The target is the phosphohistidine phosphatase SixA from Gammaproteobacteria.

Target sequence: MIVYLVRHGIAEDRGMAIPDSDRALTTDGIQKMHRIVSGLQRLDVQPAAIWTSPLRRTRETAEILAAGLGVNAVRLCDSLAPASSLDAVCAGLAGAPDSVMVVGHQPDLGELASRLLFGGQQGDSLPFKKGAVAKITWKDGDPTGRSRLEWFLTPAQLRLLGRSGG

Starting minibinder sequence: MSITNRAYVRKYEDARRRGIALRLVRSRSSADASPRVLAAFEELAREQGLRLYEIVDAEGRVLAYALDRER

A model of the two together, with the target as the first chain:
Amino acid sequence: MIVYLVRHGIAEDRGMAIPDSDRALTTDGIQKMHRIVSGLQRLDVQPAAIWTSPLRRTRETAEILAAGLGVNAVRLCDSLAPASSLDAVCAGLAGAPDSVMVVGHQPDLGELASRLLFGGQQGDSLPFKKGAVAKITWKDGDPTGRSRLEWFLTPAQLRLLGRSGG
Amino acid sequence: MSITNRAYVRKYEDARRRGIALRLVRSRSSADASPRVLAAFEELAREQGLRLYEIVDAEGRVLAYALDRER
Repeated sequence: MIVYLVRHGIAEDRGMAIPDSDRALTTDGIQKMHRIVSGLQRLDVQPAAIWTSPLRRTRETAEILAAGLGVNAVRLCDSLAPASSLDAVCAGLAGAPDSVMVVGHQPDLGELASRLLFGGQQGDSLPFKKGAVAKITWKDGDPTGRSRLEWFLTPAQLRLLGRSGG
Repeated sequence: MSITNRAYVRKYEDARRRGIALRLVRSRSSADASPRVLAAFEELAREQGLRLYEIVDAEGRVLAYALDRER
């Protein structure tokens, strides 16, 4: 079983009239996310499905990932919204048949990774930058405290891998 | 860059008990990683002026990879 944890790309700052949920990726954020996808392709990242937070910036990130990685199964997941239910996400992962990519937010992704790797110890979160990706694996069943971190890469590292996509 | 990877190693040590170590990755001796993925990590190391290490437990099992300054 494989899960890829992805923090959404660089989004617009909250303006005076724009609700947080409607903040879109910036032009720079979109361009960088395309380069990150090229880096993920070099790492043979091929999720069977993408689960995304319903917020605009995470949906737009998921769309770029789906197009570049050839994923048809994209699902909105309310439990990935900020400060929502990580227990529901873990339960969904325990029942997942294949590899899944999860697009979400900090600090929730760092907390999710801690639950998977260490059983939710002390609320320490991995430091996901916008566009960072972690690959986490487990044998089967409940991943909580039974998972292995295969790699954790910054957006700059993923873009370096993606720049030679000639 | 290496600071992020080093901070992650400390969190891993804190959670998994003492007894983990960094081990320098040697070409073609790592059976645990896909050659394509390992080549990508080696490229990252070169581009960033870093070295590639394996984080291993007391039994020598590979737990993760780290890019860090030469130790």

All structures and effects on binding described here are computed estimates, and none has been tested by experiment.

## Mutant 1: D14E

Each mutant is compared with the template, the best binder so far, which at first is the starting design. D14E lengthens Asp14, a residue in the binder's first helix with no steady target contact. Binding-wise, the variant is predicted to be essentially unchanged. Glu14 finds no lasting partner either, and the template is kept.

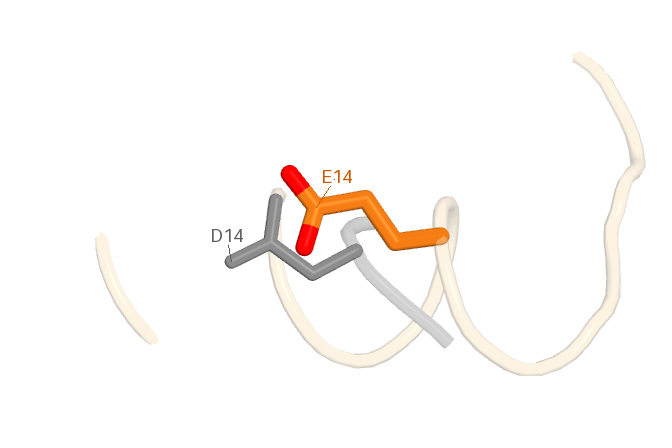
Close-up of D14E, with no target residue near enough to be drawn; close-ups show the old side chain in gray, the new one in orange and target residues in blue. Only one of the repeated predictions is pictured each time, with dashes for its possible hydrogen bonds; the discussion ignores those that don't recur across predictions.

## Mutant 2: D14K

A change is made to the binder: D14K, reversing the charge of the same unengaged aspartate. The predicted outcome for binding is no appreciable change. Lys14 only grazes the target's Asp124. Elsewhere, binder Thr4 and Tyr8 gain contact with target Phe152, and binder Lys11 with target Leu126, without net benefit. In this pose, position 14 seems indifferent to charge. Asp14 stays.

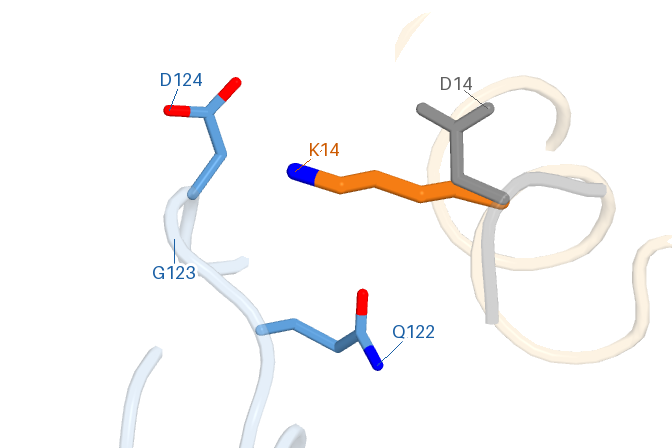
Close-up of D14K with target Gln122, Gly123 and Asp124.

## Mutant 3: E43K

E43K replaces a glutamate in the binder's second helix that forms a salt bridge with the target's Arg42. The computed verdict is reduced binding. The mutant cannot be placed reliably on the target, so its contacts are unknown. Exchanging an ion pair for neighboring positive charges is the likely cause. Glu43 is retained.

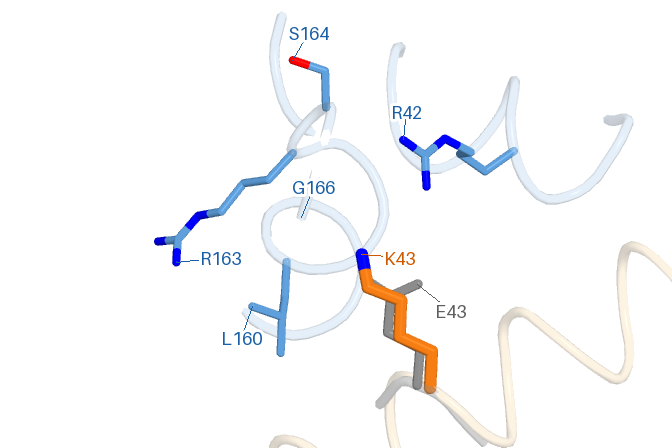
Close-up of E43K with target Arg42, Leu160 and Arg163.

## Mutant 4: K11Y

Lys11, in the binder's first helix, lies against the target's Asp124, and K11Y makes it aromatic. Binding-wise, the variant is predicted to be improved. The binder shifts, and Tyr11 settles against target Leu117 and Phe118, while binder Tyr8 loses contact with target Leu126. A broad ring probably covers this hydrophobic patch better than a flexible, charged chain can. The mutant becomes the template.

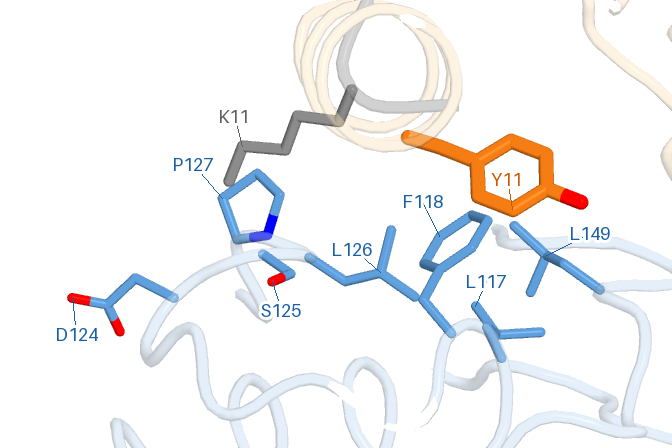
Close-up of K11Y with target residues including Leu117, Phe118, Asp124 and Leu149.

## Mutant 5: Q48Y

A change is made to the binder: Q48Y. Gln48, in the second helix, rests against the target's Gln157 and hydrogen-bonds to it. The predicted outcome for binding is a steep decline, and no dependable arrangement of the complex emerges. Glutamine's amide can both donate and accept hydrogen bonds, and a bulky, rigid tyrosine may be unable to reproduce that pairing in the same space. Gln48 stays.

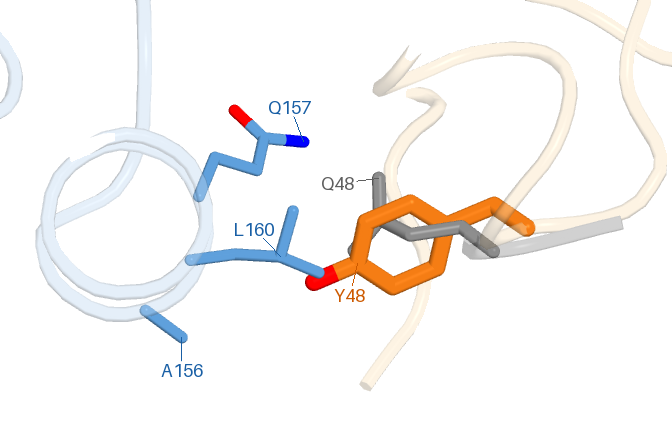
Close-up of Q48Y with target Ala156, Gln157 and Leu160.

## Mutant 6: L63Q

L63Q alters the binder's third strand, where Leu63 makes a backbone hydrogen bond with the backbone of target Leu149. The computed verdict is improved binding. Gln63 now lies against target Arg148, and the backbone bond is no longer seen. Binder Arg10, Tyr11 and Phe41 also gain contact with target Phe118, Arg148 and Leu43, respectively. A flexible side chain with a polar tip plausibly suits the charged arginine better than leucine does. This mutant is the new template.

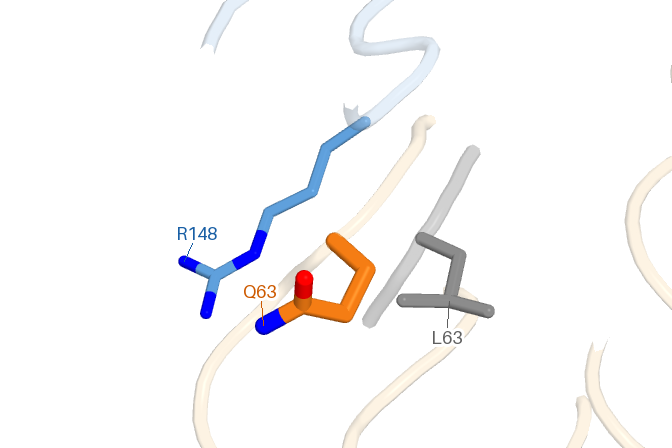
Close-up of L63Q with target Arg148.

## Mutant 7: Q63A

Q63A trims the binder glutamine that rests on target Arg148 to a methyl group. Binding-wise, the variant is predicted to be impaired. Ala63 only brushes target Arg148, Leu149 and Glu150, and binder Asp14 loses a contact with target Phe118. Removing leucine's bulk is apparently not enough, and glutamine's reach or polarity seems to contribute. Gln63 is kept.

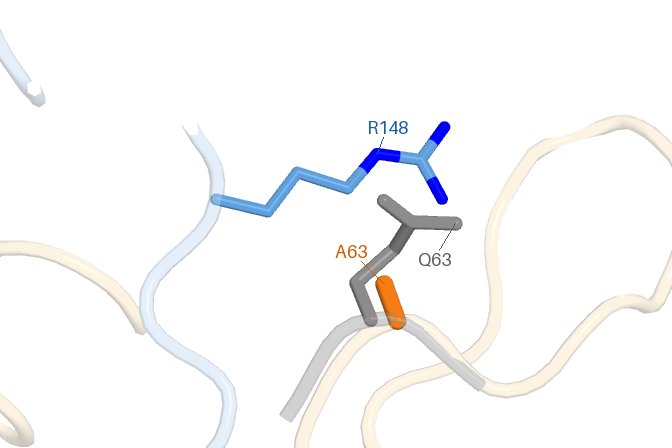
Close-up of Q63A with target Arg148.

## Mutant 8: Y11L/R26G/Q63L

The binder receives Y11L/R26G/Q63L. In the template, Tyr11 touches target Leu117, Phe118, Arg148 and Leu149, Gln63 lies on target Arg148, and Arg26, in the first strand, has no steady target partner. The predicted outcome for binding is a large decline, with no reliable pose. The mutations remove the ring at 11, restore the less favored leucine at 63 and put a potentially destabilizing glycine in a strand. Their effects cannot be separated, and none is kept.

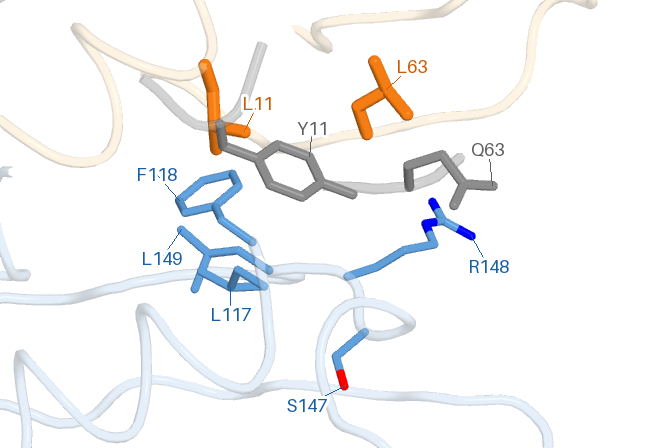
Close-up of Y11L and Q63L with target Leu117, Phe118, Arg148 and Leu149.

## Mutant 9: V37N/L44Y/A64N

V37N/L44Y/A64N changes the binder's second helix and third strand. Val37 contacts target Leu43 and Asp44, Leu44 nestles against target Gln157, Leu160 and Leu161, and Ala64 skims target Leu149 and Glu150. The computed verdict is greatly reduced binding, and the mutant's placement is uncertain. Asparagines may be too polar beside the target's leucines, or tyrosine too large at 44, but no single cause is isolated. The template stands.

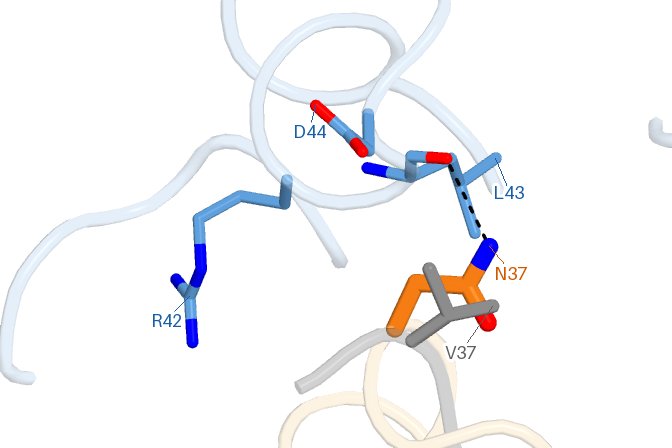
Close-up of V37N with target Arg42, Leu43 and Asp44.

## Mutant 10: Y8F/A31P/E43A

Y8F/A31P/E43A spans both binder helices and a loop. Tyr8 lies against target Leu149 and Trp151 and hydrogen-bonds to the backbone of target Phe152. Ala31 has no steady target contact, and Glu43 pairs with target Arg42. Binding-wise, the variant is predicted to be severely impaired.

Phe8 keeps only the Leu149 contact, Pro31 remains unengaged and Ala43 hardly reaches Arg42. Binder Arg10 and Tyr11 also lose target Phe118 and Arg148, respectively. The missing salt bridge, the missing hydrogen bond or a loop constrained by proline could each contribute. The mutant is discarded.

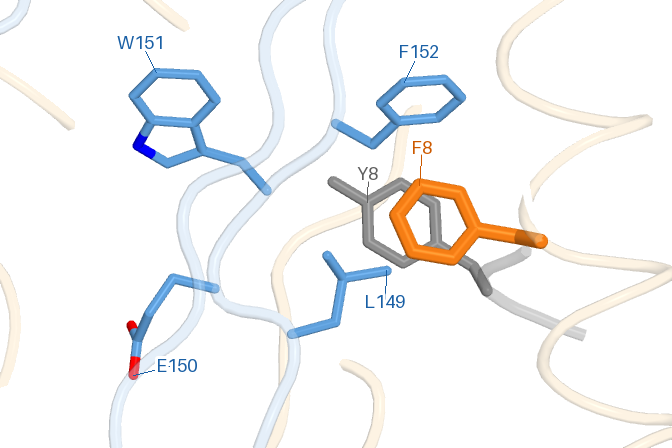
Close-up of Y8F with target Leu149, Glu150, Trp151 and Phe152.

## Mutant 11: Y8L/Y11I/Q48E

The binder is changed by Y8L/Y11I/Q48E. Its Tyr8 engages target Leu149, Trp151 and Phe152, while its Tyr11 covers target Leu117, Phe118, Arg148 and Leu149. Its Gln48 hydrogen-bonds to target Gln157 and touches target Leu160. The predicted outcome for binding is a sharp decline, without a trustworthy pose. Both rings give way to smaller aliphatic groups, and glutamate lacks the amide's hydrogen-bond donor. Any of these losses might matter, and the template is retained.

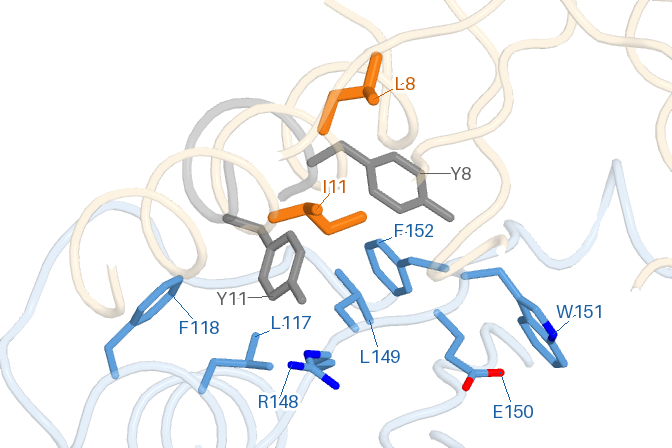
Close-up of Y11I and Y8L with target residues including Leu117, Phe118, Leu149, Trp151 and Phe152.

## Mutant 12: Q63F

Q63F puts an aromatic ring where the binder's Gln63 meets target Arg148. The computed verdict is reduced binding. Phe63 still rests on Arg148, so the contacts alone do not explain the loss. With leucine, alanine and phenylalanine all falling short of glutamine, the site appears to prefer a polar side chain. Gln63 remains.

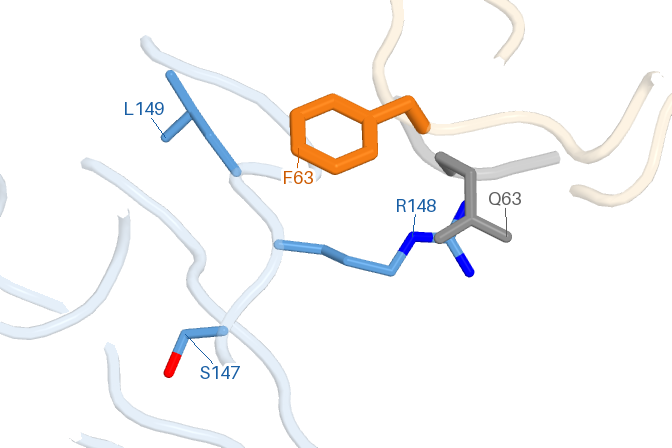
Close-up of Q63F with target Ser147, Arg148 and Leu149.

## Mutant 13: Y8V

Y8V shrinks the binder tyrosine that contacts target Leu149 and Trp151 and bonds to the backbone of target Phe152. Binding-wise, the variant is predicted to be about the same.

Val8 packs against Leu149 and Phe152 without the hydrogen bond. Binder Ala7 and Ala15 gain target Pro127 and Phe118, respectively, while binder Arg10 and Asp14 lose Phe118 and binder Tyr11 loses target Arg148. Repacking may compensate for the missing ring. Tyrosine thus seems dispensable here, which cautions against blaming position 8 alone in mutants 10 and 11. The template keeps Tyr8.

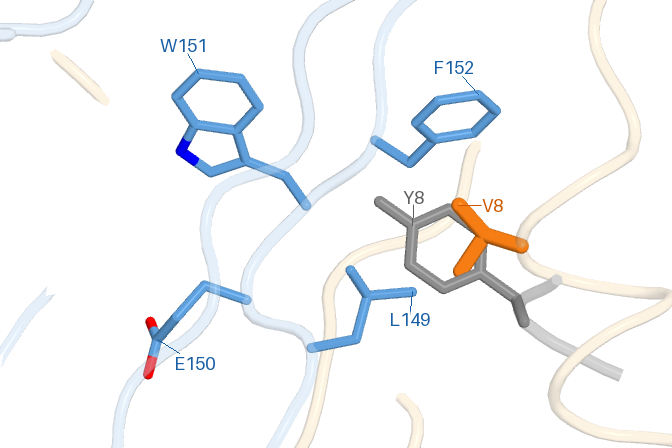
Close-up of Y8V with target Leu149, Glu150, Trp151 and Phe152.

## Mutant 14: V9R/Q63R/A66L

The binder receives V9R/Q63R/A66L. Val9, in the first helix, and Ala66, in the third strand, have no steady target contacts, while Gln63 lies against target Arg148. The predicted outcome for binding is a large improvement.

The pose shifts, and Arg63 makes a backbone-to-backbone hydrogen bond with target Leu149, although Arg9 and Leu66 remain unengaged. Binder Ala7 and Arg10 reach target Pro127, and the backbone of binder Tyr11 bonds to that of target Ser125. In exchange, Arg10 leaves target Phe118, Tyr11 leaves Arg148, and binder Tyr65 loses its backbone bond to target Glu150. The binder may simply be better seated, but the gain cannot be assigned to one mutation. All three enter the template.

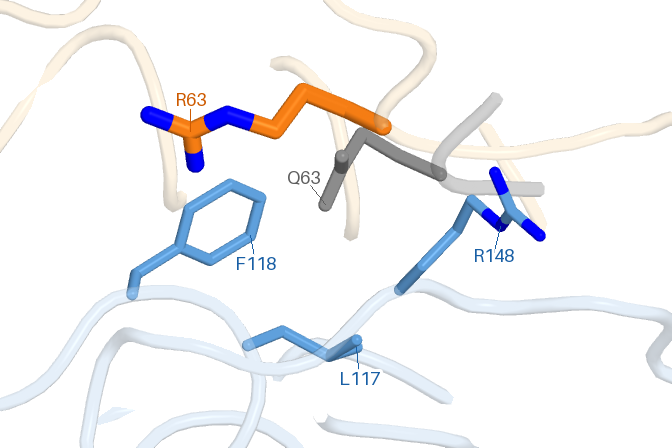
Close-up of Q63R with target Leu117, Phe118 and Arg148, the old binder laid onto the new pose.

## Mutant 15: R63L

R63L replaces the binder arginine whose backbone bonds to target Leu149, leaving Arg9 and Leu66 in place. The computed verdict is greatly reduced binding.

Leu63 makes only glancing contact with target Arg148, Leu149 and Glu150. Binder Tyr65 regains its backbone bond to Glu150, and binder Arg36 packs against target Asp44. However, binder Arg10, Tyr11 and Asp14 lose their links to target Pro127, Ser125 and Ser114, respectively. Leucine offers the same backbone groups, so the long, polar arginine side chain probably matters by supporting the overall pose. Arg63 stays.

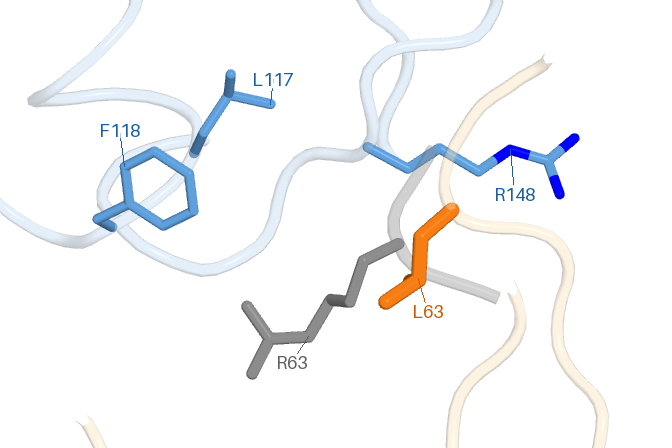
Close-up of R63L with target Leu117, Phe118 and Arg148.

## Mutant 16: D32L

D32L removes a binder loop aspartate that forms a salt bridge with target Arg148. Binding-wise, the variant is predicted to be essentially unchanged. Leu32 has no lasting target contact, and binder Phe41 loses touch with target Leu153. The ion pair seems to add little, perhaps because water competes for both charges. The template keeps Asp32.

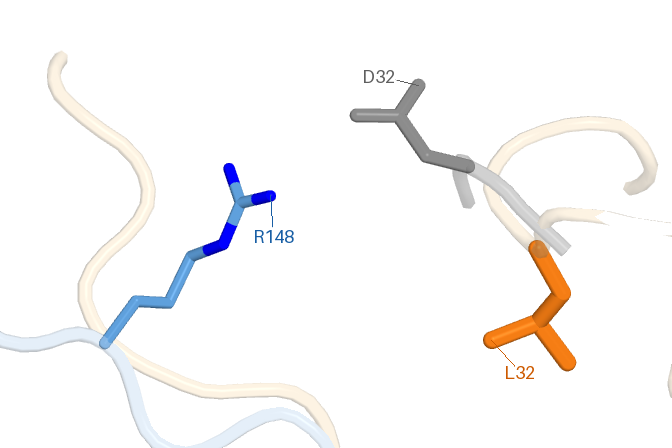
Close-up of D32L with target Arg148.

## Mutant 17: R10P/L44K/A64I

The binder is changed by R10P/L44K/A64I. Its Arg10 forms a salt bridge with target Asp124 and touches target Pro127. Its Leu44 sits against target Leu153, Gln157, Leu160 and Leu161, and its Ala64 against target Leu149. The predicted outcome for binding is a steep decline, and the complex cannot be modeled with confidence. Proline may disrupt the helix, lysine brings charge to a leucine-rich patch, and isoleucine may crowd the strand. Their shares are unknown, and none is adopted.

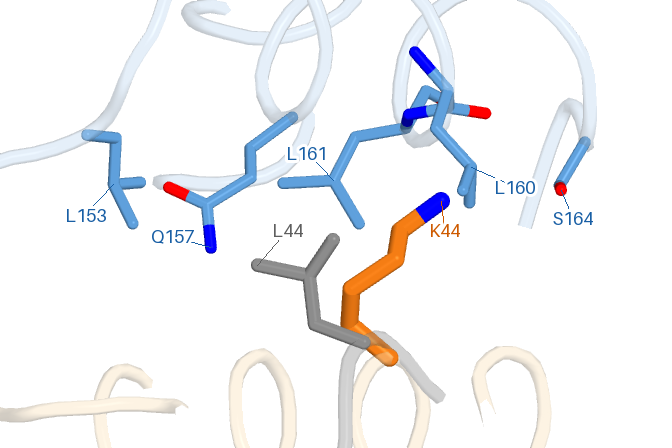
Close-up of L44K with target Leu153, Gln157, Leu160 and Leu161, the variant laid onto the earlier design's pose.

## What the predictions favor

The best design is mutant 14, which differs from the start by V9R/K11Y/L63R/A66L. It is predicted to bind far better than the starting design, with a confidently modeled interface.

Final sequence: MSITNRAYRRYYEDARRRGIALRLVRSRSSADASPRVLAAFEELAREQGLRLYEIVDAEGRVRAYLLDRER

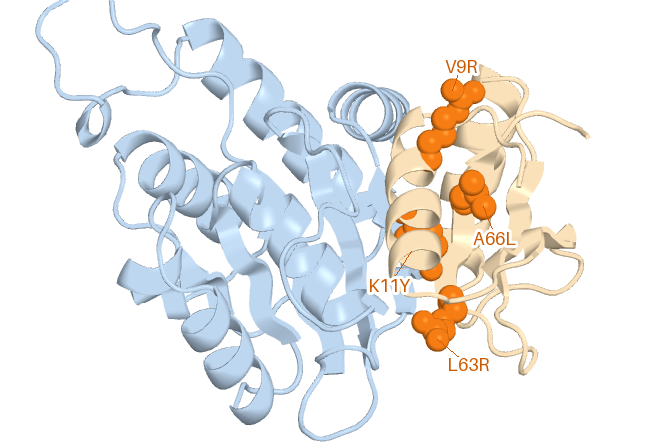
The whole final complex, with the target in pale blue, the binder in pale orange and the side chains that differ from the start as orange spheres.

The predictions favor hydrophobic coverage of the target's Leu117, Phe118 and Leu149, with tyrosine at binder position 11. Position 8 is more tolerant, accepting valine when tested alone. At position 63, where the binder's strand meets target Arg148 and Leu149, they favor a long, flexible, polar side chain. Glutamine outperforms leucine, alanine and phenylalanine, and arginine far outperforms leucine in the final setting. The separate contributions of binder Arg9 and Leu66 are unknown.

In the second helix, the modeled interface sets binder Val37, Phe41 and Leu44 against the nonpolar surface of target Leu43, Trp151, Leu153, Leu160 and Leu161. Keeping these positions hydrophobic is prudent, although 37 and 44 are tested only in combinations and 41 not at all. Alongside them, the predictions favor glutamate at 43 for target Arg42 and glutamine at 48 for target Gln157. The binder's salt bridge from Asp32, by contrast, appears expendable.

The clearest things to avoid are a positive charge at binder position 43, a bulky aromatic ring at 48 and a nonpolar side chain at 63. Combinations that remove the ring at 11, or that put proline in the first helix and charge at 44, are also disfavored.